A phenylalanine on a β-strand, its backbone open to hydrogen bonding, is the landmark of this site on a tail assembly chaperone from Janthinobacterium. The target sequence may represent one domain of the protein, and the binder is a helical miniprotein of 73 residues.

Target: MMHTRYSPTTGNFYPFDLAYPNGLPADVIEVSQEDFAAVLQRPPGHSFAFLDGELAISAPEPEPYAQVAQAYLDSVRTKRDQILNRLSGIGFAAVEEADQRTVQAVLVTRQALLDITEVPAVLAATHADALKQAVNAAYQHIVAQAPAALLGVFPPGEL

Starting binder: SEILRRKMREALEGMAEVDFDGTPEELARELGEAEDPMALLSDYQKVVLSAYSERVSIEPEPLLELIIKEFAQ

Co-folded model of the target and the binder:
Amino acid sequence: MMHTRYSPTTGNFYPFDLAYPNGLPADVIEVSQEDFAAVLQRPPGHSFAFLDGELAISAPEPEPYAQVAQAYLDSVRTKRDQILNRLSGIGFAAVEEADQRTVQAVLVTRQALLDITEVPAVLAATHADALKQAVNAAYQHIVAQAPAALLGVFPPGEL
Amino acid sequence: SEILRRKMREALEGMAEVDFDGTPEELARELGEAEDPMALLSDYQKVVLSAYSERVSIEPEPLLELIIKEFAQ
């Protein structure tokens, strides 16, 4: 369906093409196709509300999400690059020793780290907490996938 | 609807990319065959779904049901 329902109390949309066995919030309002599209296409960090049935899209507080995200992701890239430098040392040694298993692990880990600021959850994030959660989930996934030989390159904790 | 469908596709592609050996269509099919699709998702896949859930303001379980309904054959 092109249009939908929205509950101001829950802050969620309730599309017509699902069954809601537990019922709908009592305060749902009908939302036009145009208004739903505007919500879906709002810039990152922008909020929305329906005031007397009319959509309002608001810019974030004085520090826009784009600036916060840029600063945070730049700090992530700096820490990532330090890890990549340590990985390069292990990779070089593995090539000299003909250790193909470690060479493959270094290549996979390097690519995952290079991609960390572009992973799906990072690209989808719309506020700082979600962005940090996305980066840290990706980082922990990279650490969990790495073989024991590489674990020494990763600083403890979060990026 | 086309915009929502695109966001649903992105969420599905993201979940398939991070912890699945197959196409997004294959993931949707497996989720559609499951009695509890949320339980099949890895923690990382759930992070992807939650990010899109917040973006579109549809709760994760309904959003996943929409994705299955749209993309499972």

Every structure, gain, loss and tie described here is a computed estimate, not a measurement. In the starting model, binder Ser57 pairs backbone to backbone with that phenylalanine, target Phe13. The binder's first and third helices meet at target Leu40, and its fourth lies against the loop bearing target Leu18. Each mutant is compared with the baseline, the best design so far, and mutations always refer to the binder.

The R55K mutant is level with the baseline by the score. Arg55, in helix 3, hydrogen-bonds to the backbone of target Leu40 and Arg42, but also brings its positive charge close to Arg42. Lysine only grazes that residue, while binder Lys7 gains contact with Leu40. The arginine's bonds appear dispensable here, though the baseline stays unchanged.

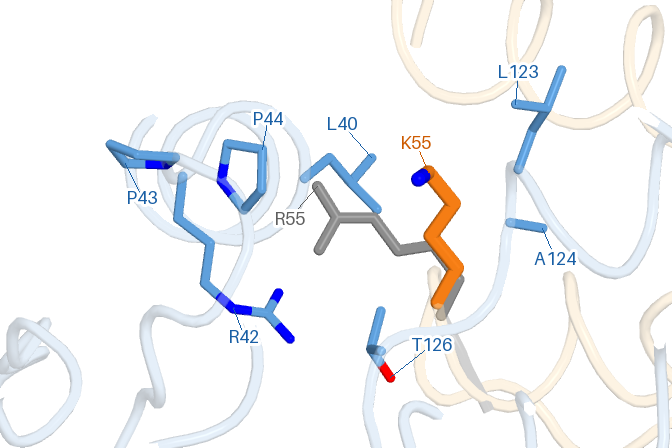
R55K near target Leu40 and Arg42, with the old side chain gray, the new one orange and target residues blue. Dashes in these pictures mark polar contacts in a single prediction; the description keeps to bonds found in a majority of the models.

Combining I3D and E54M also leaves the score about even. In helix 1, Ile3 rests on target Ala37, Leu40 and Gln41; aspartate gives up Ala37 but hydrogen-bonds to Gln41. In helix 3, methionine forfeits the bond from Glu54 to target His127. Gains and losses may cancel, and neither mutation is kept.

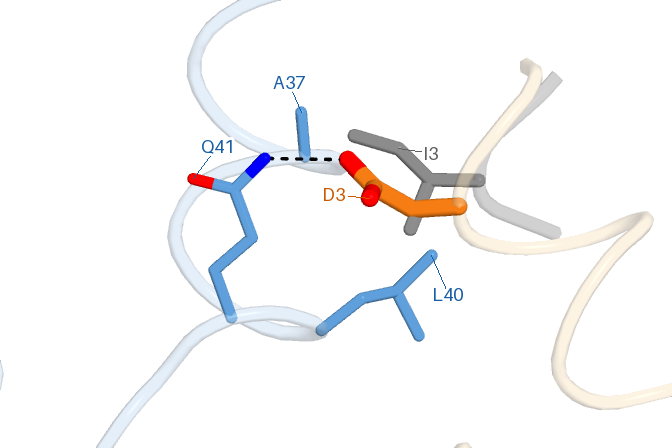
I3D beside target Ala37, Leu40 and Gln41.

The G32V/E65K mutant is superior by the score and becomes the baseline. Position 32, in helix 2, makes no lasting target contact as either residue. In helix 4, Lys65 touches target Leu18 more lightly than glutamate did. Binder Lys7 gains contact with Leu40, while Asp19 and Tyr44 lose contacts around target residues 137–141. These shifts do not explain the gain, and neither mutation can be credited alone.

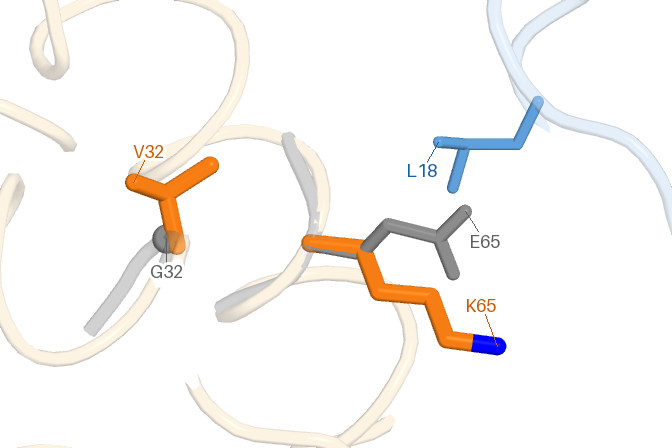
E65K and G32V, with target Leu18.

V56T makes no real difference to the score and is set aside. Valine and threonine are similarly shaped, and both lean on target Leu40 from helix 3.

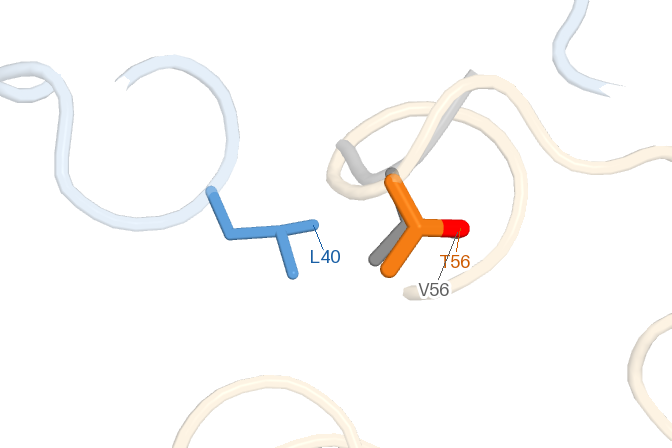
V56T against target Leu40.

By the score, S57N is far inferior. Ser57, in the loop after helix 3, lies against target Phe13 and Phe48. Asparagine keeps these contacts and the backbone pairing, and adds a hydrogen bond to the backbone of target Gly11, but binder Arg55 loses its backbone bond to Arg42. The larger side chain may fit poorly enough to outweigh the added bond.

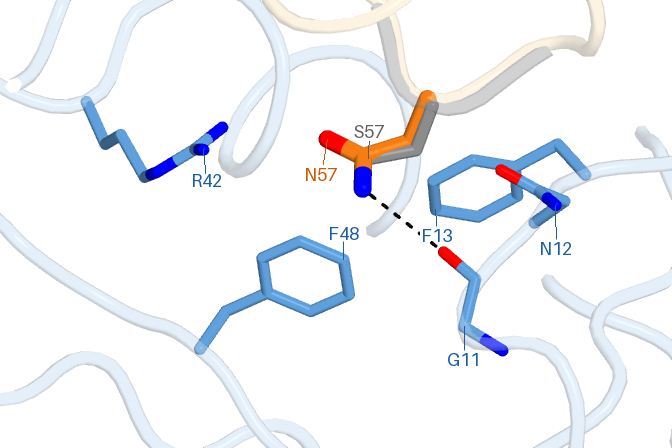
S57N among target Gly11, Phe13, Arg42 and Phe48, with the old binder laid onto the new pose.

R55M together with L66M is also far inferior by the score. In the baseline, Arg55 bonds with target Leu40 and Arg42, and Leu66 in helix 4 covers target Pro15 and Leu18. The mutant cannot be placed reliably on the target, so its contacts are unknown, and the loss cannot be assigned to either methionine.

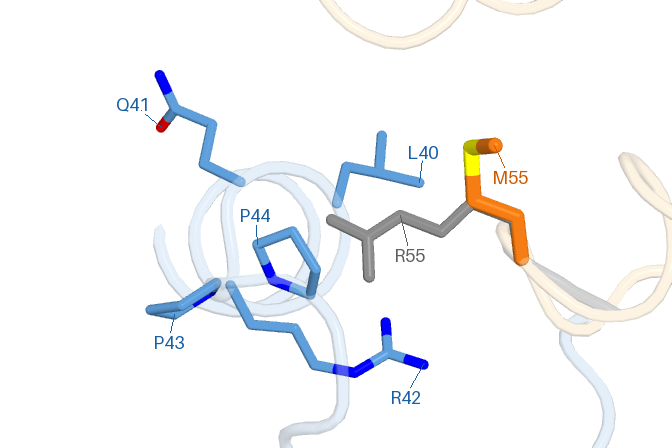
R55M near target Leu40 and Arg42, with the mutant laid onto the earlier design's pose.

The L4I mutant scores as markedly inferior. Leu4, in helix 1, sits on target Phe36 and Leu40. Isoleucine still reaches both, but the binder shifts, bringing its residues 4 and 8 against target Met1. Branching nearer the backbone may stop this side chain from settling as leucine does.

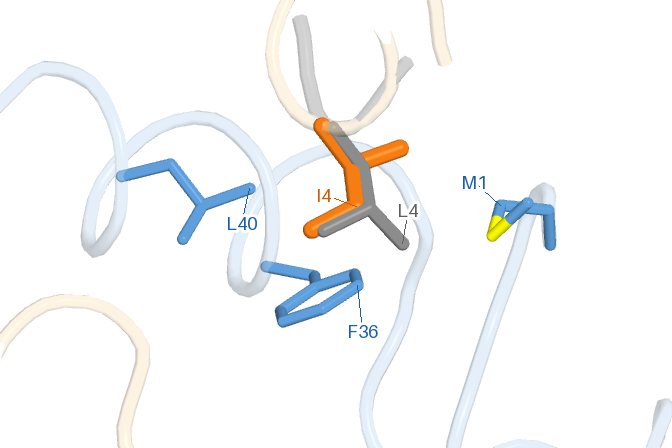
L4I with target Met1, Phe36 and Leu40.

P62D proves superior by the score and is carried forward. Pro62, early in helix 4, only brushes target Leu18. Aspartate lies against Leu18 and Tyr20 and hydrogen-bonds to the tyrosine, whose hydroxyl is a natural partner for a carboxylate. Binder Lys65 also settles onto Leu18, although Glu59 loses its bond to target Asn12. Closer engagement of this loop probably underlies the gain.

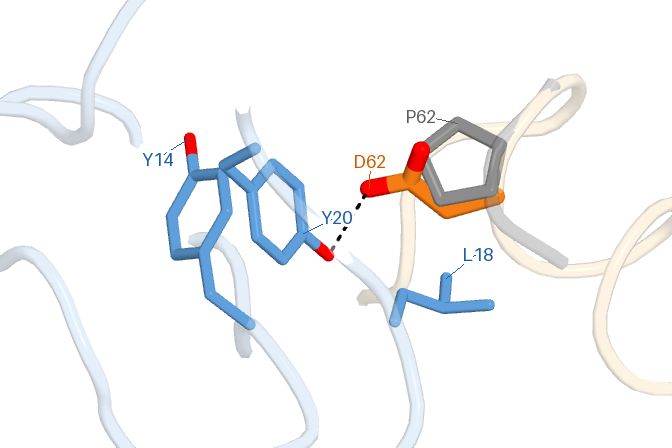
P62D beside target Tyr14, Leu18 and Tyr20.

On this baseline, S57N is inferior by the score. Asparagine keeps serine's contacts and adds bonds to target Gly11 and Arg42, but binder Arg55 loses both of its bonds to Arg42. Again, new hydrogen bonds come at a neighbor's expense.

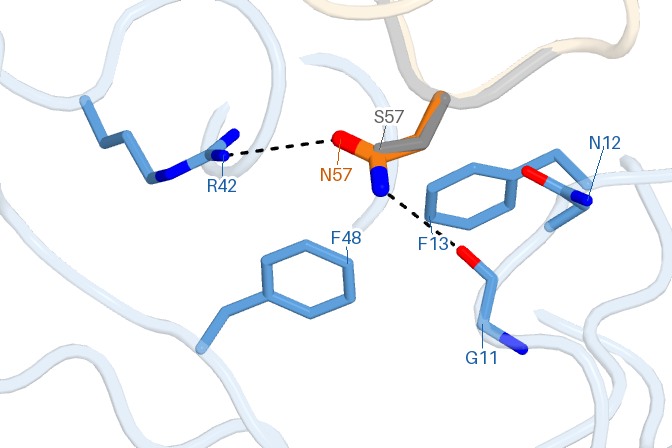
S57N with target Gly11, Phe13 and Arg42, the old binder laid onto the new pose.

The score likewise ranks I58V as inferior. Loop residue Ile58 lightly touches target Asn12, Phe13, Pro15 and Phe36. Valine, one carbon shorter, no longer reaches the last two, suggesting that even faint nonpolar contacts count here.

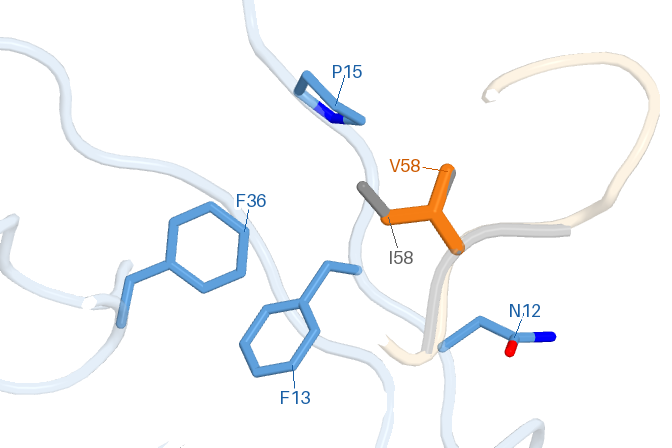
I58V near target Asn12, Phe13, Pro15 and Phe36.

L66F is inferior by a wide margin in the score. Where leucine rests on target Leu18, phenylalanine spreads over Pro15 and Asp17 as well, and binder Lys65 loses its hold on Leu18. The ring may be too bulky for helix 4 to sit well against this loop.

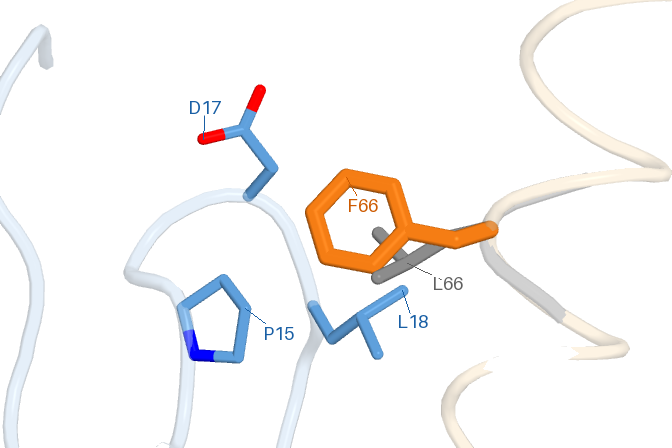
L66F against target Pro15, Asp17 and Leu18, with the old binder laid onto the new pose.

The E54Q/S57T mutant is far inferior by the score. Glutamine loses the slight contact of Glu54 with target Arg42, and threonine keeps serine's contacts with target Phe13 and Phe48. Binder Glu59 regains its bond to Asn12, but Arg55 loses its packing and backbone bond with Arg42. Either the lost negative charge or the added methyl could be responsible.

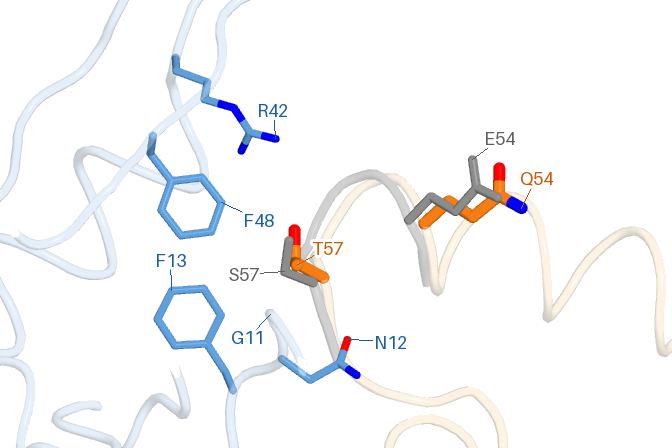
S57T and E54Q, with target Phe13, Arg42 and Phe48.

Pairing K7A with K65M gives a mutant inferior by the score. Alanine removes the light touch of Lys7, in helix 1, on target Leu40, and methionine meets target Leu18 less closely than Lys65 did. Binder Ile3 also leaves Ala37, and Arg55 loses its bonds to Arg42. The interface thins in several places, with neither mutation isolated as the cause.

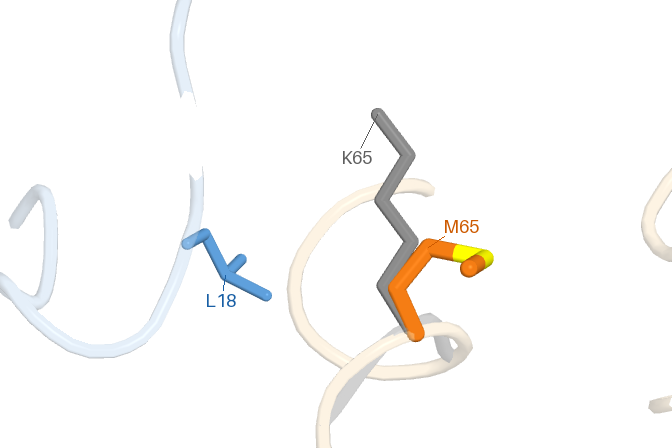
K65M beside target Leu18, with the old binder laid onto the new pose.

V56T, now made alongside Asp62, is superior by the score and joins the baseline. Threonine contacts target Leu40 just as valine did, and binder Glu59 recovers its hydrogen bond to target Asn12. The local contacts offer no explanation, and the earlier tie suggests that the benefit depends on the surrounding sequence.

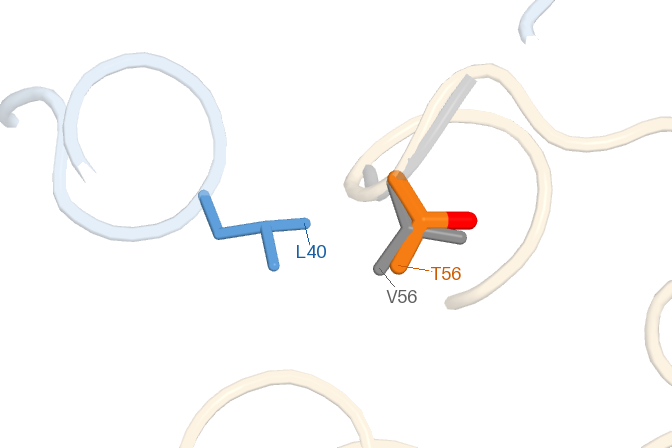
V56T next to target Leu40.

With I58A, the score is far inferior. Alanine retains faint contact with target Asn12 and Phe13 but, like valine, misses Pro15 and Phe36. The deeper truncation brings a larger penalty, consistent with isoleucine filling space between the two proteins.

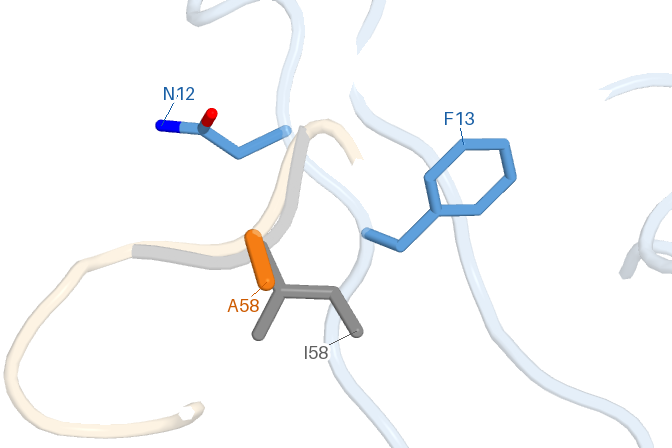
I58A near target Asn12 and Phe13, with the old binder laid onto the new pose.

D62M comes out inferior by the score. Methionine still lies against target Leu18 and Tyr20 but loses aspartate's hydrogen bond to the tyrosine, and binder Glu59 loses its bond to target Tyr14. This suggests that aspartate contributes polar bonding as well as packing.

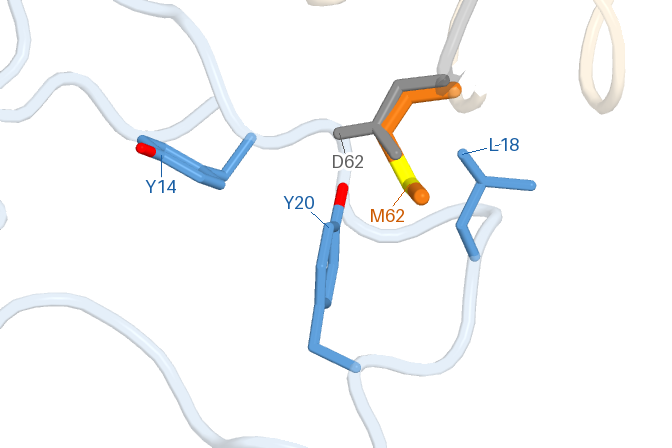
D62M beside target Tyr14, Leu18 and Tyr20.

The S57V mutant is inferior by the score too. Valine preserves the backbone pairing with target Phe13 and the contacts with Phe13 and Phe48, so no lost contact accounts for the result. Every replacement tried here is larger than serine, which hints at limited room.

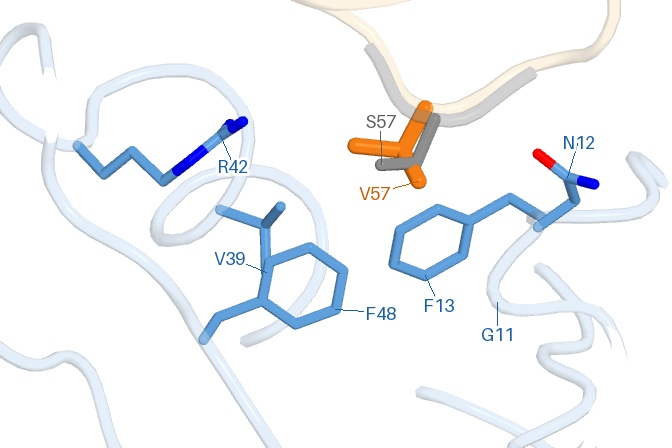
S57V among target Gly11, Phe13, Arg42 and Phe48.

The best design carries G32V, V56T, P62D and E65K. It is far superior to the start by the score, and its interface is predicted with confidence.

Final binder: SEILRRKMREALEGMAEVDFDGTPEELARELVEAEDPMALLSDYQKVVLSAYSERTSIEPEDLLKLIIKEFAQ

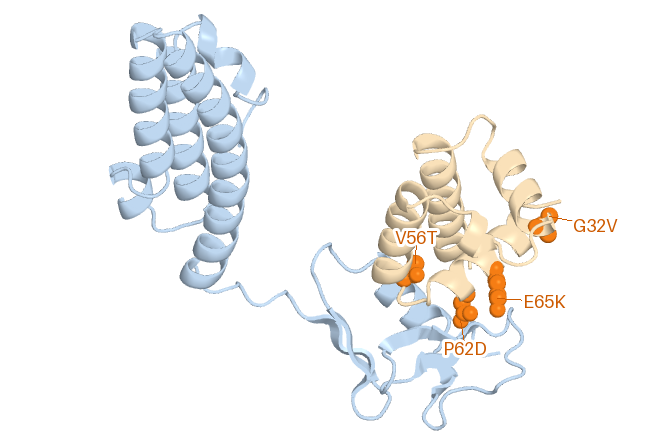
The final complex, with the target pale blue, the binder pale orange and side chains that differ from the start as orange spheres.

The predictions favor a binder that pairs its backbone with target Phe13 through a small serine at position 57, followed by a full-length isoleucine at 58. On the target helix, Phe36 and Leu40 suit leucine at binder position 4, supported by Ile3, Lys7 and Thr56. Binder Arg55 bonds with target Arg42, although lysine was tolerated in the starting design. The target's Pro15–Tyr20 loop favors aspartate at 62 to bond with Tyr20 and leucine at 66 to cover Leu18. Binder Lys65 adds packing there, Lys69 bonds to the backbone of Asp17, and Glu59 bonds to Asn12 and Tyr14.

The same predictions argue against enlarging residue 57, shortening 58, or placing isoleucine at 4, methionine at 62 or phenylalanine at 66. At this site, side-chain fit appears to matter more than the number of contacts.